# Reading a nanobody interface on HslJ

How can a binder grip a surface where greasy side chains, charged groups and exposed backbone lie side by side? This site on the heat shock protein HslJ from Flavobacterium combines strands bearing leucine, serine and valine with an acidic helical turn. Covering nonpolar atoms is generally favorable, but polar groups that lose their water need new partners.

Target sequence: MKNLTIIGVFLVVLMACGSKKTAVVAGNDPKLLNGAWELTYVAGNQAADQLYSRKKPVLNFNTEESKVNGNTGCNSFTGGILSVGVGEIRFDDQMAMTKMFCEGQGENVFLENLRKVKTFSLTDNNQTLSLTDGSIEVMRLIKK

Starting nanobody: EVQLVESGGGLVQAGGSLRLSCVASGILVETHKLAWYRQPPGNERDWVATILYVKETYADSVKGRFTVSRDNAKNTLYLQMNSLEPEDTATYYCWDALGKIWGQGTLVTVSS

A model of the two together, with the target as the first chain:
């Protein structure tokens, strides 16, 4: 008569990995683009504070509706997003714009650089947006 | 070089189902704005469905019957077509908006 089972040690190992919630936080999620951004740098021969002394350009994204709109420092515009992913964004070259007269080269410089954008990155707790063409930064913006 | 290759077309009876595939190379289906169009015999190409990011949109004539989706690991766009009608008979094309590239098309014939 020996029926005492080893109720054997049901060691429930409590895996207390609670302090490390997840591995890496995914950076550059497209949802982080949504909202308005003010231009602080543009590639070219003239500094942005010189080109846009009257009015700073703005980009406003809606990635879920595939739309971008804003201001060139002169005219307002709206356009399409044709590719978007982690660290990736590409715009439609065809944009609808207002037709005000613009002094200086600010609008042309803005649009030329906007058309080069292929990638993006976020820094400073997602408050600084860098728009890039490969390794070349073509625009930098601050969250408004 | 961007290429889009459709497959899965064929003959199906009304009320049936088909799934079309569009295998992409040179782009990622995960990130690009992609669409399905169809060209009925003797007619122009009509928009069917679009996918970009998290959003899918459909023409009214196919809404509720057709579903666009993708498999990122296979770099493939799909069109699931249910409750097919004779009016769905067409050559179906996939399209990449950024590159303005069409596939060669796949023929779907829905018999009554």
């Amino acid at each position: 008569m020996k029926n005492l089972t080893i109720i054997g040690v049901f060691l429930v190992v409590l895996m207390a990995c609670g302090s490390k919630k997840t591995a890496v936080v995914a950076g550059n999620d497209p949802k982080l683009l949504n909202g308005a951004w003010e231009l602080t740098y543009v590639a070219g021969n003239q500094a942005a504070d010189q080109l846009y002394s009257r009015k700073k350009p703005v980009l406003n994204f809606n990635t879920e509706e595939s739309k971008v709109n804003g201001n060139t420092g002169c005219n307002s515009f709206t356009g399409g997003i044709l590719s978007v992913g982690v660290g990736e964004i590409r715009f439609d070259d065809q944009m609808a714009m207002t037709k005000m007269f613009c002094e200086g080269q600010g609008e042309n410089v803005f649009l030329e650089n906007l058309r080069k954008v292929k990638t993006f990155s976020l820094t400073d707790n997602n408050q600084t947006l860098s728009l890039t063409d490969g390794s070349i930064e073509v625009m930098r913006l601050i969250k408004k | 070089e961007v290429q889009l290759v459709e497959s899965g077309g064929g003959l199906v009876q009304a009320g049936g189902s088909l799934r079309l595939s569009c295998v992409a190379s040179g782009i990622l289906v995960e990130t690009h704005k992609l669409a399905w169009y169809r060209q009925p015999p003797g007619n122009e190409r009509d928009w069917v469905a679009t996918i970009l990011y998290v959003k899918e949109t459909y023409a009214d004539s196919v809404k509720g019957r057709f579903t666009v989706s993708r498999d990122n690991a296979k770099n493939t766009l799909y069109l699931q077509m249910n409750s097919l009608e004779p009016e769905d008979t067409a050559t179906y094309y996939c399209w990449d908006a950024l590159g303005k590239i069409w596939g060669q098309g796949t023929l779907v014939t829905v018999s009554s």

All structures and verdicts on binding here are computed estimates, and none has been tested in the laboratory. Residues are numbered sequentially along each chain, without an antibody numbering scheme.

At the start, all of the nanobody's binding loops (CDRs) reach the target. In CDR1, Thr31 and Lys33 pair their backbones with target Val84 and Leu82, respectively. CDR2 meets target Pro30, Thr63, Glu64, Glu65 and Val84, while Leu98 in CDR3 rests on target Leu82 and Arg90.

Every swap is in the nanobody. Each mutant is made from, and compared with, the parent sequence, meaning the best design so far.

## Leu34→Met / Glu56→Thr / Gly99→Asn

Leu34 (CDR1), Glu56 (CDR2) and Gly99 (CDR3) have no lasting contact with the target. What happens when they become methionine, threonine and asparagine?

Prediction: The mutant is a poorer predicted binder and is set aside. The new residues make no regular contact either, so the interface offers no explanation, and no single swap can be blamed.

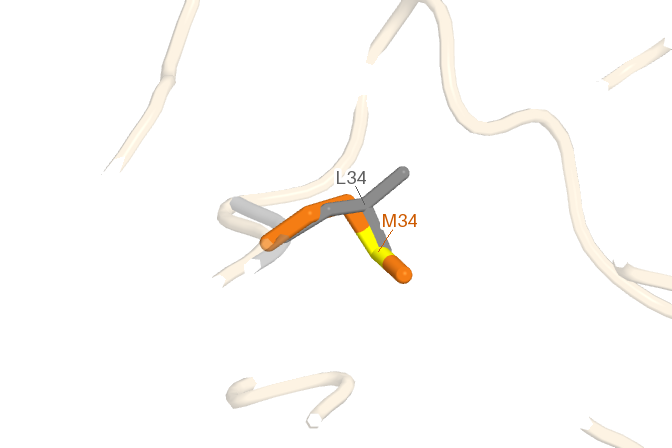
Leu34→Met, with the old side chain gray and the new one orange; target residues, blue in close-ups, are too distant to appear here. These views use one predicted model apiece and draw its polar contacts as dashes; some don't hold up in repeat predictions, and the text doesn't count them.

## His32→Leu

His32 in CDR1 only grazes target Leu82, Ser83 and Glu88. How does a nonpolar leucine fare in its place?

Prediction: The calculation disfavors it, and His32 stays. Leucine brushes target Leu82 and Ser83. CDR2 gains contacts with target Ser83 and Gly85 but loses those with Thr63 and Glu64, along with its salt bridge to Glu65. Histidine may therefore help set the angle at which the loops meet the site.

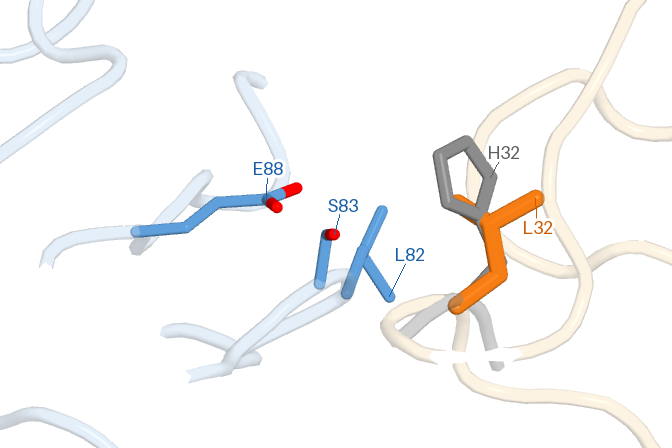
His32→Leu beside target Leu82, Ser83 and Glu88.

## Leu98→Pro

Leu98 in CDR3 lies against target Leu82 and Arg90. What does a compact, rigid proline do here?

Prediction: The swap is predicted to be harmless but brings no gain, so it is not kept. Proline holds target Leu82 and lets go of Arg90, suggesting that the latter contact is dispensable. Binder Thr31 trades a backbone hydrogen bond to target Ser83 for contact with Gly85.

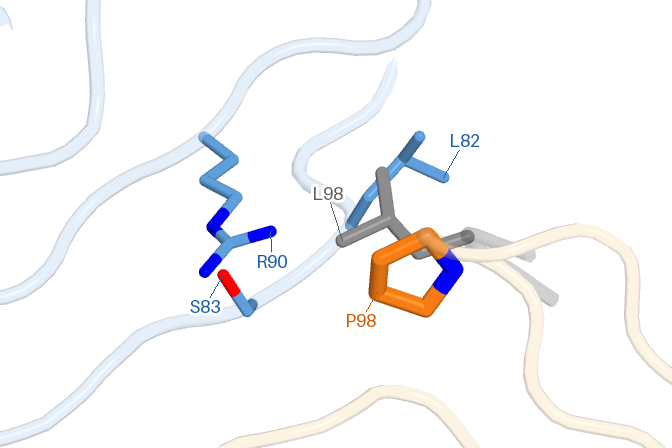
Leu98→Pro with target Leu82, Ser83 and Arg90.

## Leu28→Asn

Leu28 in CDR1 makes no consistent contact with HslJ. Does changing it to a polar asparagine matter?

Prediction: This mutant is a better predicted binder and becomes the parent sequence. Asn28 also lacks a regular target partner, so contacts do not explain the gain. An effect on loop shape is one possibility.

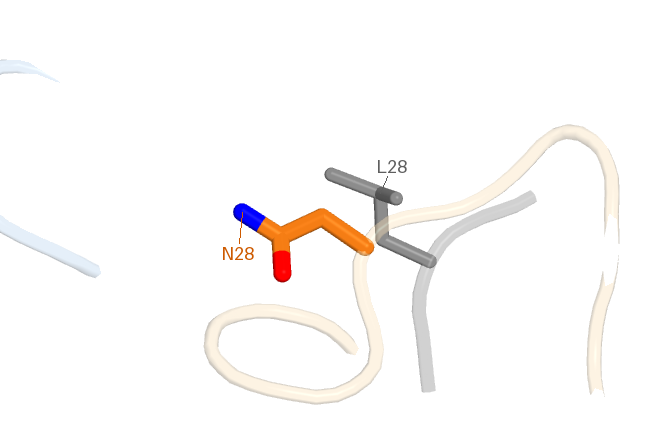
Leu28→Asn, with no target residue near enough to draw.

## Lys33→Leu

Lys33 in CDR1 leans on target Leu82 and hydrogen-bonds with it, backbone to backbone. What follows if it becomes leucine?

Prediction: The swap is strongly disfavored by the calculation, and lysine remains. The mutant cannot be placed reliably on the target. Although leucine has the same backbone groups, its branched, wholly nonpolar side chain may suit this strand edge poorly.

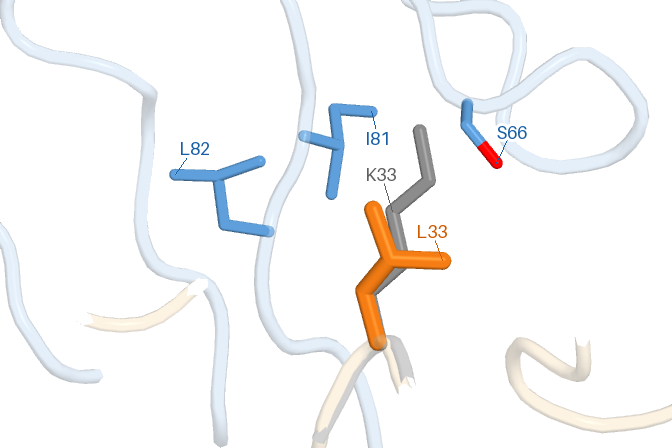
Lys33→Leu overlaid on the parent sequence's pose, with target Ser66, Ile81 and Leu82.

## Tyr53→Gly

Tyr53 in CDR2 covers target Pro30 and Val84. What is the effect of glycine, which has no side chain?

Prediction: The result is a far poorer predicted binder, which is dropped. Gly53 keeps no stable hold on the target. Removing the ring probably uncovers a hydrophobic patch and may also loosen the loop.

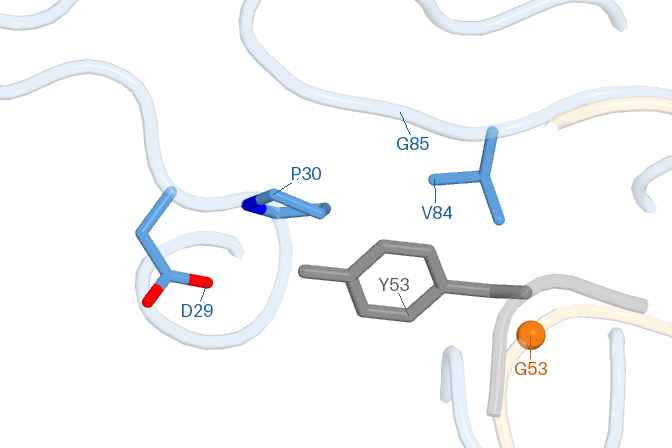
Tyr53→Gly near target Asp29, Pro30, Val84 and Gly85.

## Leu98→Met

Binder Leu98 still touches target Leu82 and Arg90. How does the longer, unbranched methionine compare?

Prediction: It is predicted to be very harmful, so Leu98 stays. Met98 retains both partners and adds target Ser83, which leaves the size of the penalty unexplained. Since proline is tolerated, this spot may prefer a compact side chain.

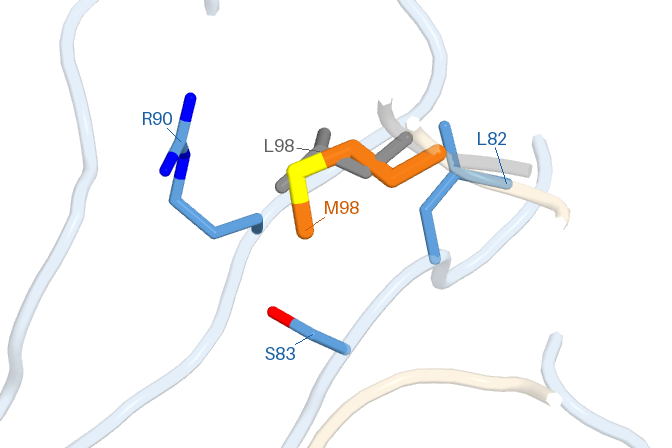
Leu98→Met alongside target Leu82, Ser83 and Arg90.

## Tyr53→Phe

Binder Tyr53 sits on target Pro30 and Val84. What happens when a swap to phenylalanine removes only its hydroxyl?

Prediction: The calculation has no real preference, and the parent sequence stands. Phe53 keeps those contacts and also reaches target Lys31 and Thr63. Taken with the glycine mutant, this suggests that the ring does the useful work.

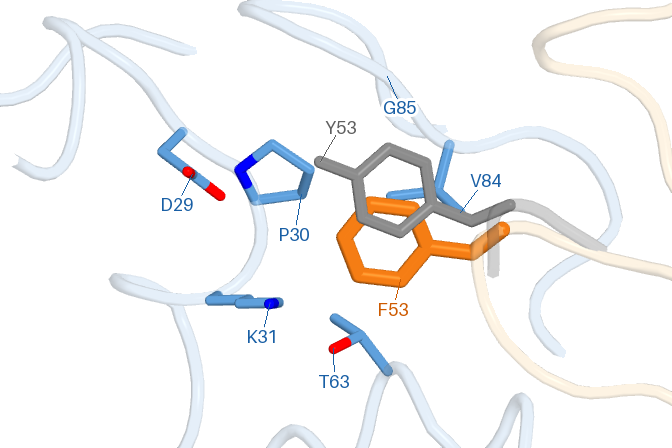
Tyr53→Phe among target Pro30, Lys31, Thr63 and Val84.

## Thr31→Val

Thr31 in CDR1 hydrogen-bonds to target Ser83 and Glu88, pairs with the backbone of Val84, and nestles against Val84 and Glu88. How does valine, similar in shape but nonpolar, perform?

Prediction: Predicted binding is about the same, and Thr31 is retained. Valine loses the bonds to target Ser83 and Glu88, preserves the backbone pairing, and touches Val84, Gly85 and Glu88. The lost bonds may be worth little more than bonds to water.

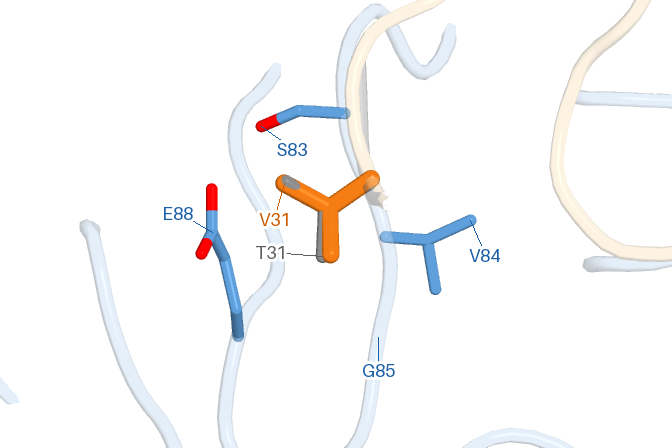
Thr31→Val with target Ser83, Val84, Gly85 and Glu88.

## Leu52→Asn

Leu52 in CDR2 contacts target Ser66, Ile81, Ser83 and Val84. What comes of putting asparagine's amide there?

Prediction: The calculation favors the swap, and Asn52 joins the parent sequence. In place of leucine's packing, it hydrogen-bonds to target Ser66 and the backbone of Thr63 and Glu64. Elsewhere, binder Lys33 reaches target Ser66, binder Val54 meets target Lys31, and binder Lys55 forms a salt bridge with target Glu64. The amide likely satisfies polar groups around the helical turn that leucine cannot.

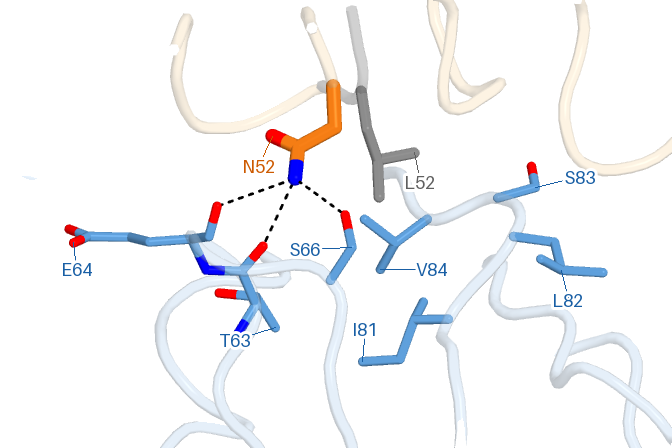
Leu52→Asn amid target Thr63, Glu64, Ser66, Ile81, Ser83 and Val84.

## Val29→Ile / Val54→Leu / Thr57→Lys

Val54 in CDR2 touches target Lys31 and Glu64, while Val29 (CDR1) and Thr57 (CDR2) have no regular target partners. What if both valines grow and the threonine becomes lysine?

Prediction: Together the swaps are predicted to be helpful, and all are carried forward. Leu54 adds contact with target Thr63, Lys57 forms a salt bridge with target Glu65, and Ile29 stays out of the interface. Binder Tyr53 gains target Val86, while binder Lys55 loses its bridge to target Glu64. Charge pairing and fuller packing are plausible causes, but the swaps' separate effects are unknown.

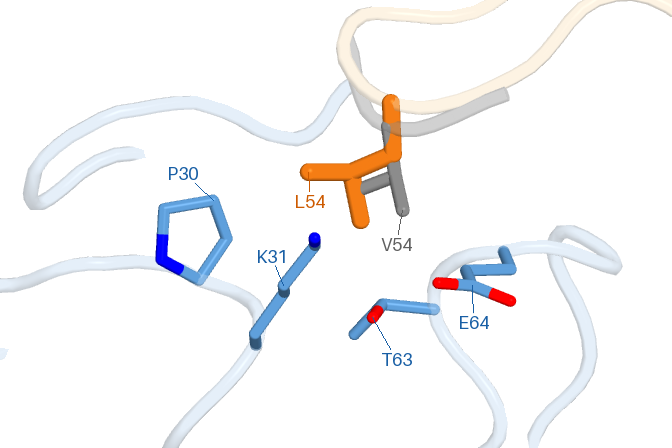
Val54→Leu beside target Pro30, Lys31, Thr63 and Glu64.

## Tyr53→Asp

Binder Tyr53 now spans target Pro30, Val84, Gly85 and Val86. How does a small, negatively charged aspartate fare?

Prediction: This is a much poorer predicted binder, with no dependable binding arrangement, and it is discarded. Like glycine, aspartate probably fails to cover the nonpolar patch. Its charge may also be unwelcome near the target's acidic residues.

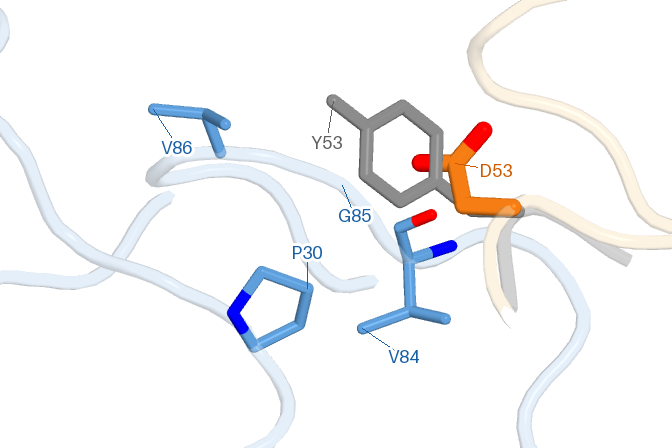
Tyr53→Asp superimposed on the parent sequence's pose, with target Pro30, Val84, Gly85 and Val86.

## Lys33→Tyr

Binder Lys33 lies against target Ser66 and Leu82 and pairs with the Leu82 backbone. What does tyrosine do in this position?

Prediction: Tyrosine is predicted to be harmful and is not adopted. It makes the same contacts, so these do not account for the decline. As leucine is also disfavored, lysine's charge or slender flexibility may matter.

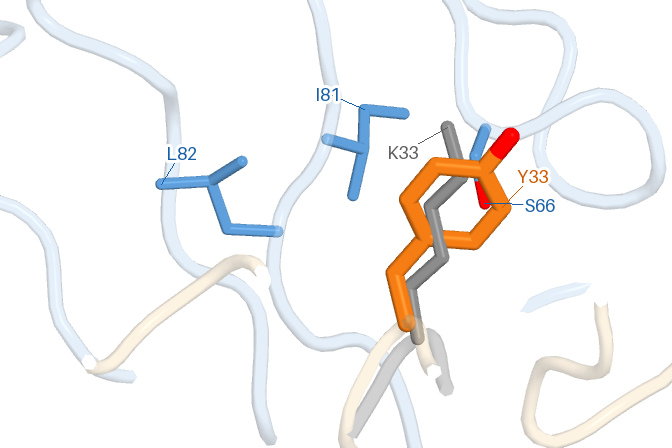
Lys33→Tyr next to target Ser66, Ile81 and Leu82.

## His32→Phe

Binder His32 makes only glancing contact with target Leu82 and Ser83. What changes with phenylalanine's larger, nonpolar ring?

Prediction: The mutant is disfavored by the calculation, leaving His32 in place. Phe32 settles against target Leu82, Ser83 and Arg90, and binder Ala97 reaches target Leu82. However, binder Thr31 loses its hydrogen bonds to target Ser83 and its contact with Gly85. Both nonpolar replacements for His32 seem to disturb contacts made by other residues.

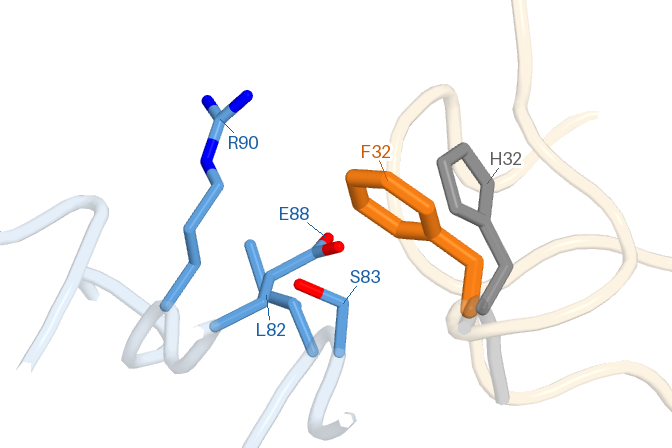
His32→Phe with target Leu82, Ser83, Glu88 and Arg90.

## Asn52→Leu / Lys57→Arg / Lys100→Phe

In CDR2, Asn52 hydrogen-bonds to target Thr63, Glu64 and Ser66, and Lys57 pairs with target Glu65. Lys100 in CDR3 forms a salt bridge with target Asp92. What results from leucine, arginine and phenylalanine at these positions?

Prediction: The calculation heavily disfavors this mutant, which finds no convincing placement and is rejected. Leucine cannot make the amide's hydrogen bonds, and phenylalanine cannot form a salt bridge, whereas arginine keeps its position's charge. The earlier result at position 52 suggests that the reversal contributes, though its share is unknown.

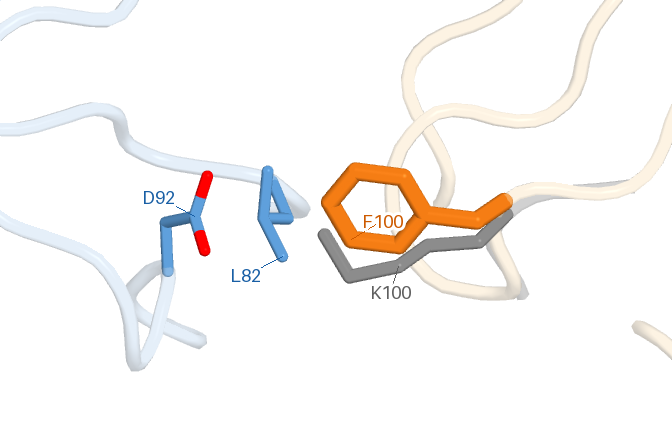
Lys100→Phe laid over the parent sequence's pose, with target Leu82 and Asp92.

## Leu98→Ile

Binder Leu98 rests on target Leu82 and Arg90. Does its isomer isoleucine behave differently?

Prediction: Isoleucine gives a poorer predicted binder, so leucine is kept. Ile98 adds target Ser83 to its neighbors, while binder Thr31 loses its hydrogen bonds to that serine and binder Lys33 loses its packing against target Leu82. Methionine also reaches the serine and the tolerated proline does not, so crowding there is a possible cause.

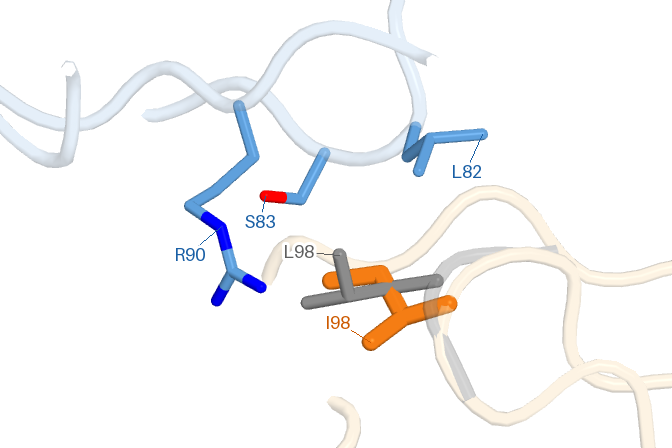
Leu98→Ile near target Leu82, Ser83 and Arg90.

## Thr31→Ser / Tyr53→Phe / Leu98→Pro

Binder Thr31 bonds to target Ser83, Val84 and Glu88 and touches Gly85. Binder Tyr53 covers target Pro30 and Val84 through Val86, and binder Leu98 meets target Leu82 and Arg90. How do serine, phenylalanine and proline fare together?

Prediction: The combination is predicted to be harmful, and the parent sequence is unchanged. Ser31 keeps the bonds to target Val84 and Glu88 but loses those to Ser83, along with threonine's packing. Phe53 preserves the ring's contacts, Pro98 touches only target Leu82, and binder Lys33 no longer presses against that residue. Serine is a suspect because the other swaps are neutral alone, but those results come from earlier parent sequences, and small losses could add up.

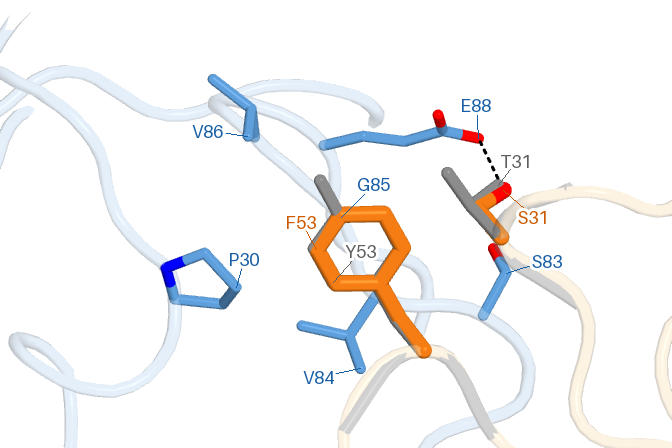
Thr31→Ser / Tyr53→Phe with target Pro30, Ser83, Val84, Gly85, Val86 and Glu88.

## Thr31→Tyr

Binder Thr31 lies against target Val84 and Gly85, with its hydroxyl bonded to Ser83 and Glu88. What happens with a much bulkier tyrosine?

Prediction: The mutant is a comparable predicted binder and does not replace the parent sequence. Tyr31 keeps its backbone's bonds to target Ser83 and Val84 and spreads over Val84, Gly85, Val86 and Glu88. The side-chain hydrogen bonds disappear, and binder Tyr53 loses target Val84. Broader packing may offset these losses.

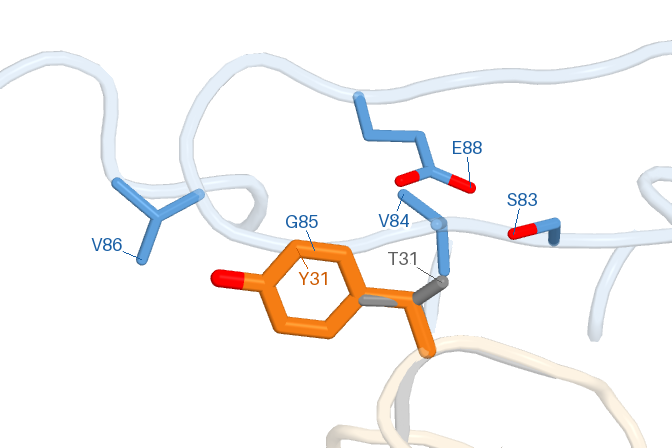
Thr31→Tyr beside target Ser83, Val84, Gly85, Val86 and Glu88.

## What HslJ wants from a binder

The best design carries Leu28→Asn / Val29→Ile / Leu52→Asn / Val54→Leu / Thr57→Lys. It is a far better predicted binder than the starting nanobody, and its interface is modelled with confidence.

Final sequence: EVQLVESGGGLVQAGGSLRLSCVASGINIETHKLAWYRQPPGNERDWVATINYLKEKYADSVKGRFTVSRDNAKNTLYLQMNSLEPEDTATYYCWDALGKIWGQGTLVTVSS

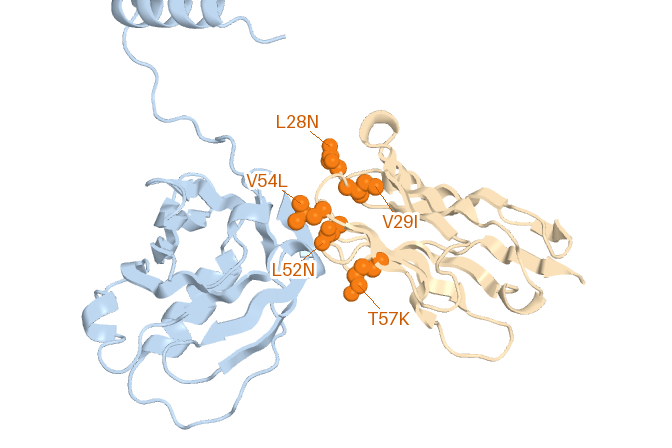
The whole final complex, with the target pale blue, the binder pale orange and side chains that differ from the start as orange spheres.

Along the target's strand, the predictions favor backbone pairing from binder positions 31 and 33 to target Val84 and Leu82. Position 31 accepts threonine, valine or tyrosine, all of which lie against the strand, while position 33 prefers lysine. An aromatic ring at binder position 53 suits the patch around target Pro30 and Val84. Leucine at position 98 suits target Leu82, with proline tolerated as a lone swap.

Around the acidic turn, the predictions favor a hydrogen-bonding asparagine at binder position 52. The best design also places Leu54 against this turn, pairs Lys55 and Lys57 with target Glu65, and pairs Lys100 with target Asp92, although none of these is tested alone. Away from direct contact, asparagine is preferred to leucine at binder position 28.

The calculations disfavor glycine or aspartate at binder position 53, leucine or tyrosine at 33, leucine or phenylalanine at 32, and methionine or isoleucine at 98. Some of these touch more of the target than the residues they replace, so the predictions favor matching each patch's shape and polarity over simply adding contact.